The target is the bacterial LexA repressor, which keeps the SOS response to DNA damage switched off. The site is a mostly helical surface with adjoining loops, where charged side chains sit beside small hydrophobic patches, and the binder is a nanobody (VHH).

Target sequence, possibly a single domain of the protein: MSKRKTEGITEPQARTLRAICQILDNTGLPPTVKELAEALGISHASAHEQIAQLVRKGYLRKEEKKARSIVIVKRNE

Starting nanobody: DVQLVESGGGLVQPGGSLRLSCAASGFTFSTAFMGWFRQAPGKEREFIGAIMGKSGMTFYAISEKGRFTISRDNSKNTLYLQMNSLRPEDTAVYYCAKEREGSTATGPEAYYWGQGTLVTVSS

In silico complex, binder last:
Amino acid sequence: MSKRKTEGITEPQARTLRAICQILDNTGLPPTVKELAEALGISHASAHEQIAQLVRKGYLRKEEKKARSIVIVKRNE
Amino acid sequence: DVQLVESGGGLVQPGGSLRLSCAASGFTFSTAFMGWFRQAPGKEREFIGAIMGKSGMTFYAISEKGRFTISRDNSKNTLYLQMNSLRPEDTAVYYCAKEREGSTATGPEAYYWGQGTLVTVSS
Repeated sequence: MSKRKTEGITEPQARTLRAICQILDNTGLPPTVKELAEALGISHASAHEQIAQLVRKGYLRKEEKKARSIVIVKRNE
Repeated sequence: DVQLVESGGGLVQPGGSLRLSCAASGFTFSTAFMGWFRQAPGKEREFIGAIMGKSGMTFYAISEKGRFTISRDNSKNTLYLQMNSLRPEDTAVYYCAKEREGSTATGPEAYYWGQGTLVTVSS
């Protein structure tokens, strides 16, 4: 059973993705995890988990230990 | 002032289709984060899906994305929810929602809400 693409997301995950897109649109750079957490009003740990779930589901890609490495992945190949 | 007015609800037989509309005003429609939620009797309000910002990219909470499709018409400031292959468990009040910009609120307080439109799926 595939766990990639088209897998549904939770409402908080959709808002996390929206916040990432908005920061990219406004500043030209992806947020740090800390900046994302502040924008969403959640803990750093919660933001990290939201990003991890979005990466697992194929909506994002991120390099560990590299700041501002979040990339929004286009779904469907 | 943000205003959201849902319409298109009604009684439909199982297997039927229905398109809901959400007429919007009071904000820049084409870039807003907007979505659809539903609330069945005795249950919590459930996220259905959203359409994002300028890109118009859509996301869905339920794995049956082929049954439900979110779209918008920027020339009419209208958000749509196309529902196909309806089932009795889809019976609920359907709400259009617009995310409050700049808010860090969580849950229902993160959104402006319409009054809802009732969809009943019954034979």

Every structure here, and every gain, loss or lack of change, is estimated by computation rather than measured. Numbering is sequential along each chain and follows no antibody scheme.

In the starting model, nanobody Phe33 and Glu99 meet target Arg15 and Arg18, while nanobody Phe37, Phe47 and Tyr111 gather around target Glu11. Nanobody Tyr60 forms a main-chain hydrogen bond with target Ile9. Each trial is built on, and compared with, the best design so far, called the reference.

Trial 1 is p.Phe59Val in CDR2, where the phenylalanine rests against target Ile9, Leu17 and Tyr59. The replacement is predicted to strengthen binding greatly, and this design becomes the reference. Valine still touches target Ile9 and Tyr59, while nanobody Met57 takes over the contact with Leu17. A compact hydrophobic side chain probably fits this patch better and lets its neighbor settle in.

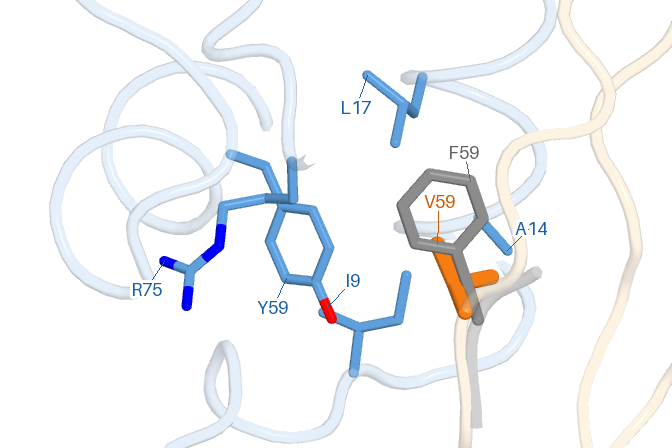
The p.Phe59Val replacement, with the old side chain in gray, the new one in orange, and target Ile9, Leu17 and Tyr59 among the residues in blue. Only one of the repeated predictions is pictured each time, with dashes for its possible hydrogen bonds; the text goes by what most predictions agree on, which may be fewer bonds.

Trial 2 combines p.Lys54His in CDR2 with p.Tyr111Phe in CDR3. Lys54 only grazes target Asp25, whereas Tyr111 lies against target Glu11 and hydrogen-bonds to it. The calculation strongly disfavors the pair. His54 remains peripheral, and Phe111 touches target Glu11 and Arg15 but has no hydroxyl for the hydrogen bond. That loss is the likelier cause, although the two replacements are not separated.

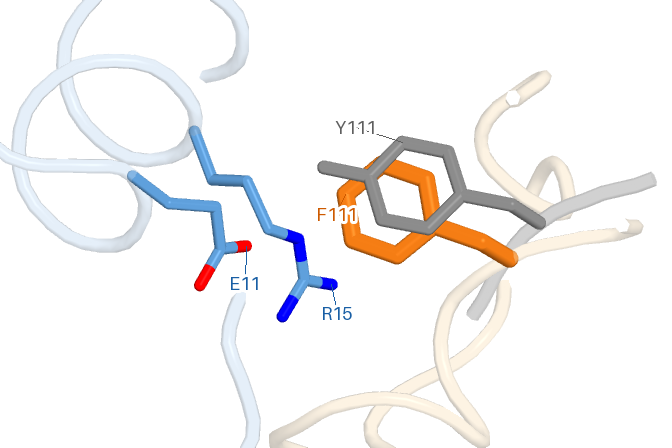
The p.Tyr111Phe replacement beside target Glu11 and Arg15.

Trial 3, p.Tyr111Arg, changes only the tyrosine that bonds to target Glu11. It underperforms the reference in silico by a wide margin. No reliable placement emerges for the arginine. Although it could in principle pair with a glutamate, it may be a poor substitute for a rigid ring, and nearby target Arg15 may repel it.

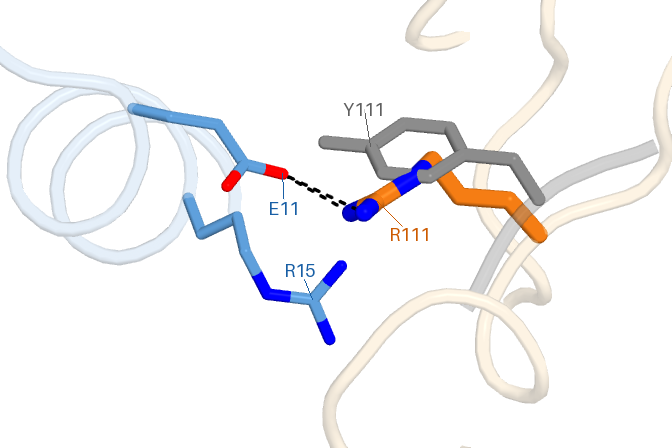
The p.Tyr111Arg replacement with target Glu11 and Arg15.

Trial 4 is p.Phe33Asn in CDR1, whose ring lies across target Ala14, Arg15 and Arg18. This is predicted to be very damaging. The model is too uncertain to assign new contacts, but a small polar amide probably cannot cover the alanine and the arginine stems as a broad ring does.

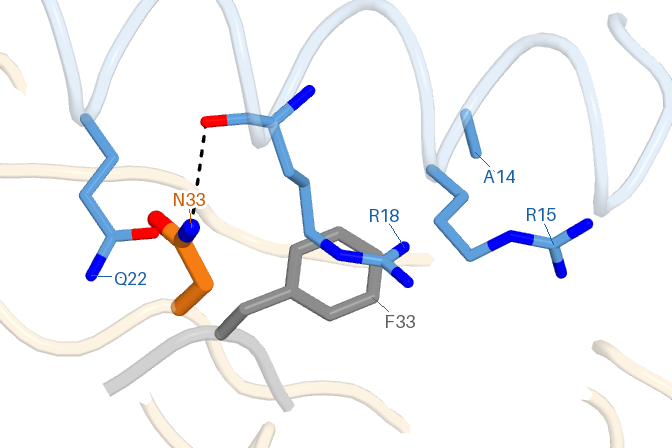
The p.Phe33Asn replacement near target Ala14, Arg15 and Arg18.

Trial 5, p.Glu99Ser, replaces the CDR3 glutamate that forms salt bridges with target Arg15 and Arg18. Predicted binding weakens sharply, and the variant has no dependable bound arrangement. Serine is short and neutral, so it presumably leaves these arginines without their countercharge.

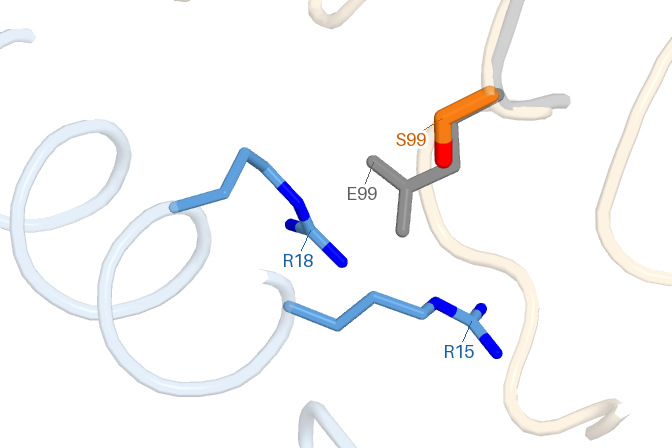
The p.Glu99Ser variant laid onto the reference pose, with target Arg15 and Arg18.

In trial 6, p.Phe33Glu puts an acid in place of the ring covering target Ala14, Arg15 and Arg18. The variant is heavily disfavored by the calculation, and its contacts cannot be read with confidence. An opposite charge looks attractive beside arginines, but it likely sacrifices nonpolar packing and crowds another negative charge near nanobody Glu99.

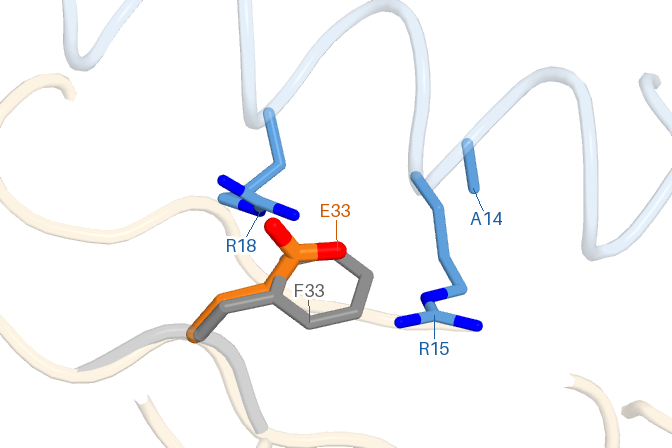
The p.Phe33Glu variant overlaid on the reference pose, with target Ala14, Arg15 and Arg18.

Trial 7 is p.Glu99Tyr, exchanging the salt-bridge partner of target Arg15 and Arg18 for an aromatic residue. It is predicted to weaken binding greatly. Where the tyrosine would sit is unresolved. Since small and large neutral side chains both fare badly here, the negative charge is probably what matters.

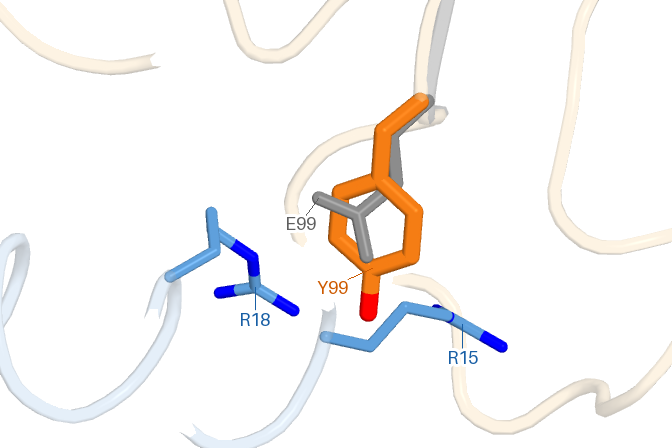
The p.Glu99Tyr variant placed on the reference pose, beside target Arg15 and Arg18.

Trial 8 pairs p.Phe33Arg with p.Lys54Arg, altering both the ring on target Ala14, Arg15 and Arg18 and the lysine that brushes target Asp25. In silico, the pair falls far below the reference. Neither arginine can be positioned reliably. Repulsion between nanobody Arg33 and the target arginines is plausible, but this trial alone cannot divide the blame.

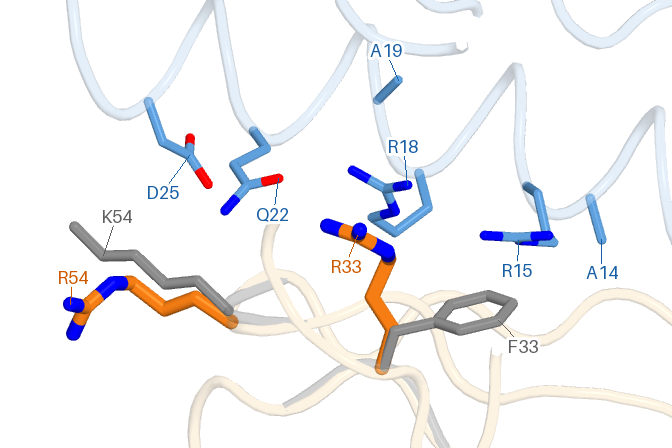
The p.Phe33Arg and p.Lys54Arg variant laid onto the reference pose, with target residues including Arg15, Arg18 and Asp25.

Trial 9 makes p.Lys54Arg alone, at the lysine on the fringe of target Asp25. It is predicted to be tolerated, with essentially no change, and is not carried forward. Arginine makes the same glancing contact, which suggests that position 33 is behind the loss in trial 8.

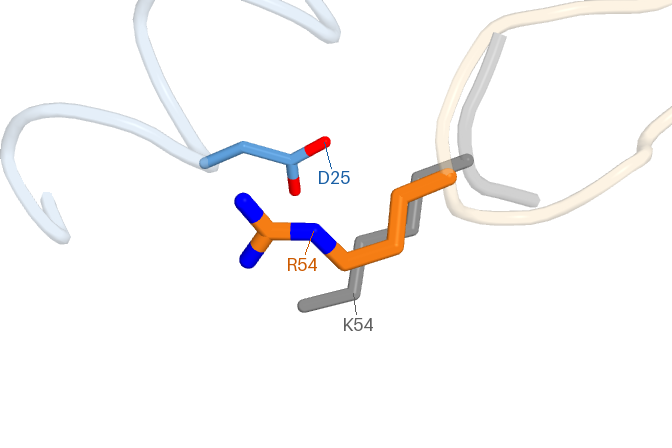
The p.Lys54Arg replacement next to target Asp25.

Trial 10 joins p.Ala110Leu to p.Tyr111Arg in CDR3. Ala110 scarcely reaches target Arg15, and Tyr111 holds its hydrogen bond to target Glu11. The calculation disfavors the combination by a large margin and yields no trustworthy geometry. Arg111 is already very damaging alone in trial 3, so the most one can say of leucine is that it offers no rescue.

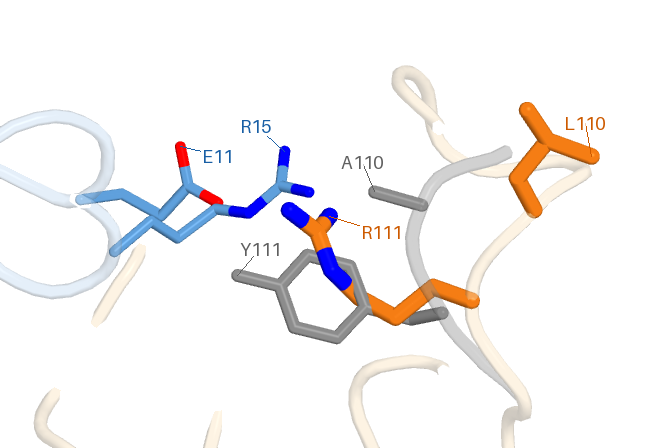
The p.Ala110Leu and p.Tyr111Arg variant overlaid on the reference pose, with target Glu11 and Arg15.

Trial 11 brings p.Ala105Gln and p.Ala110Asp into CDR3. The backbone of Ala105 hydrogen-bonds to target Arg15, which Ala110 only skims. Together they are predicted to weaken binding. Gln105 keeps the backbone bond, and Asp110 gains both packing and a salt bridge with Arg15, so the contacts do not explain the loss. An added salt bridge evidently does not guarantee a better design.

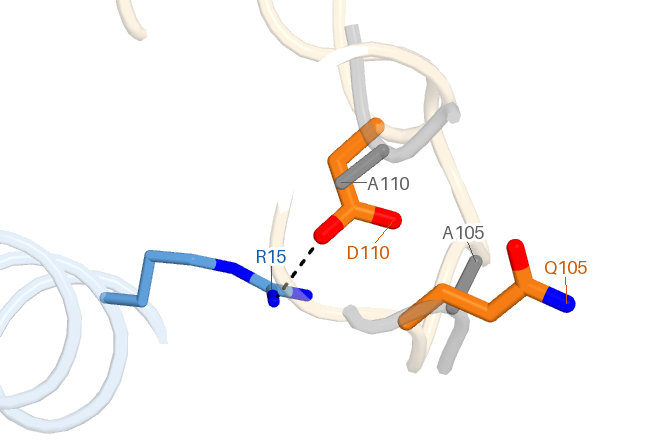
The p.Ala105Gln and p.Ala110Asp replacements around target Arg15.

Trial 12 makes p.Ser55Arg and p.Val59Phe in CDR2. Ser55 has no consistent target contact, while Val59 sits against target Ile9 and Tyr59. The variant underperforms badly in silico, with neither new side chain confidently located. Undoing the replacement from trial 1 could account for this, leaving the effect of Arg55 unknown.

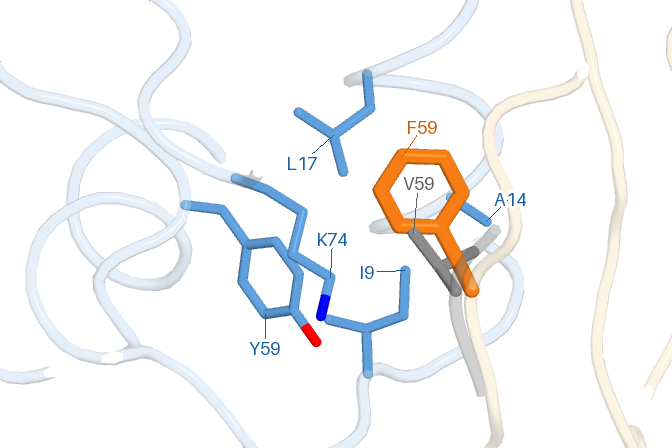
The p.Val59Phe replacement with target Ile9, Leu17 and Tyr59.

Trial 13 combines p.Phe33Tyr with p.Met52Gly. Phe33 covers target Ala14, Arg15 and Arg18, and Met52 in CDR2 leans on target Leu17 and Arg18. The predicted damage is severe, and the new contacts are uncertain. Glycine removes hydrophobic packing and may loosen the loop, while the tyrosine hydroxyl may be awkward to accommodate. Either or both could be responsible.

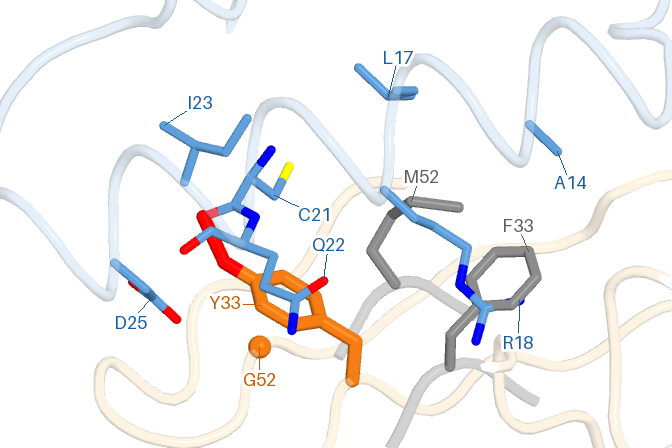
The p.Phe33Tyr and p.Met52Gly replacements, with target residues including Ala14, Leu17, Arg18 and Cys21.

Trial 14, p.Tyr111Ser, puts a smaller hydroxyl-bearing residue where tyrosine packs against and bonds to target Glu11. Binding is predicted to be much weaker. The model settles on no clear arrangement, but serine is probably too short to deliver its hydroxyl to the same place, and it lacks the ring's packing surface.

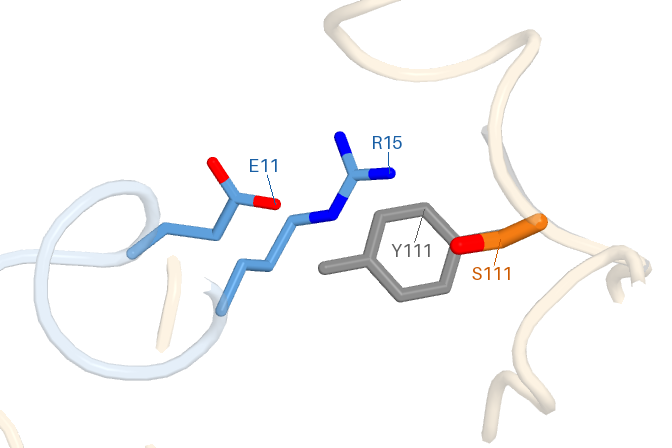
The p.Tyr111Ser variant placed on the reference pose, with target Glu11 and Arg15.

Trial 15 applies p.Phe33Arg by itself to the ring over target Ala14, Arg15 and Arg18. It is strongly disfavored by the calculation, with no interpretable contacts. This replacement is thus sufficient for a loss like that in trial 8. Neutral polar, acidic and basic residues all do poorly here, pointing to loss of the nonpolar ring as the shared cause.

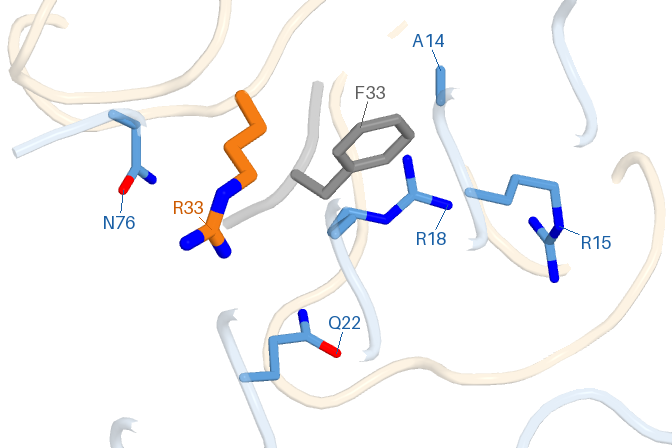
The p.Phe33Arg replacement near target Ala14, Arg15 and Arg18.

Trial 16 changes adjacent CDR2 residues with p.Met52Val and p.Gly53Asp. Met52 contacts target Leu17 and Arg18, and Gly53 has no persistent partner. The pair is predicted to be advantageous and becomes the reference. Val52 preserves the methionine's contacts, while Asp53 rests on target Cys21 and forms a salt bridge with target Arg75. It also comes close to the like charge of target Asp25. The new interactions may outweigh that repulsion, or the less flexible valine may help, but neither replacement is tested alone.

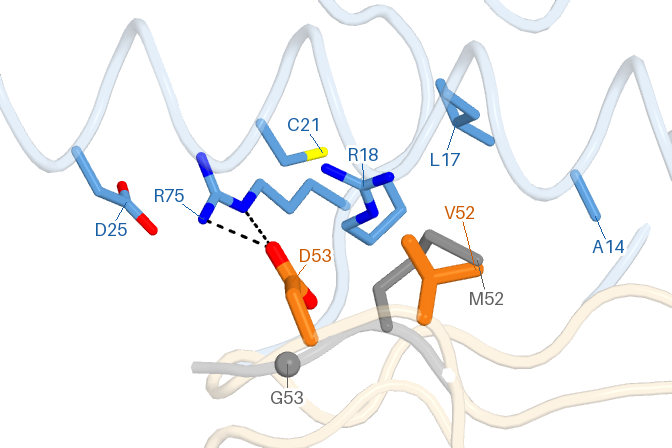
The p.Met52Val and p.Gly53Asp replacements with target Leu17, Arg18, Cys21, Asp25 and Arg75.

The best design overall comes from trial 16 and carries p.Met52Val, p.Gly53Asp and p.Phe59Val. It far outperforms the starting nanobody in silico, although confidence in its modelled interface is only moderate.

Final nanobody: DVQLVESGGGLVQPGGSLRLSCAASGFTFSTAFMGWFRQAPGKEREFIGAIVDKSGMTVYAISEKGRFTISRDNSKNTLYLQMNSLRPEDTAVYYCAKEREGSTATGPEAYYWGQGTLVTVSS

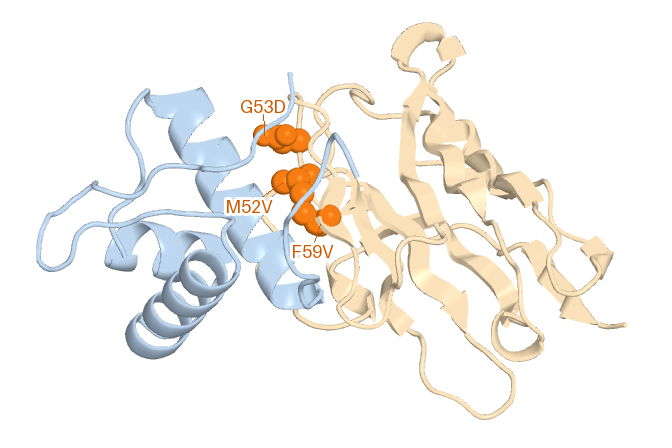
The whole final complex, with the target in pale blue, the nanobody in pale orange and the side chains that differ from the start as orange spheres.

For this target, the predictions favor keeping nanobody Phe33 as a nonpolar ring over target Ala14, Arg15 and Arg18, Glu99 as the countercharge to those arginines, and Tyr111 as both ring and hydrogen-bond donor for target Glu11. Supporting contacts, untested by replacement, include framework Phe37 and Phe47 against target Glu11, and main-chain hydrogen bonds from nanobody Tyr60 and Ile62 to target Ile9.

The predicted gains lie in CDR2: a compact valine at 59 against target Ile9 and Tyr59, and, as a pair, valine at 52 against target Leu17 and Arg18 with aspartate at 53 reaching target Arg75. Lysine and arginine serve about equally at nanobody position 54. The calculations argue against polar or charged residues at 33, removing the charge at 99, giving up tyrosine at 111, restoring the bulky ring at 59, and choosing a charged residue merely because the target has an opposite charge nearby.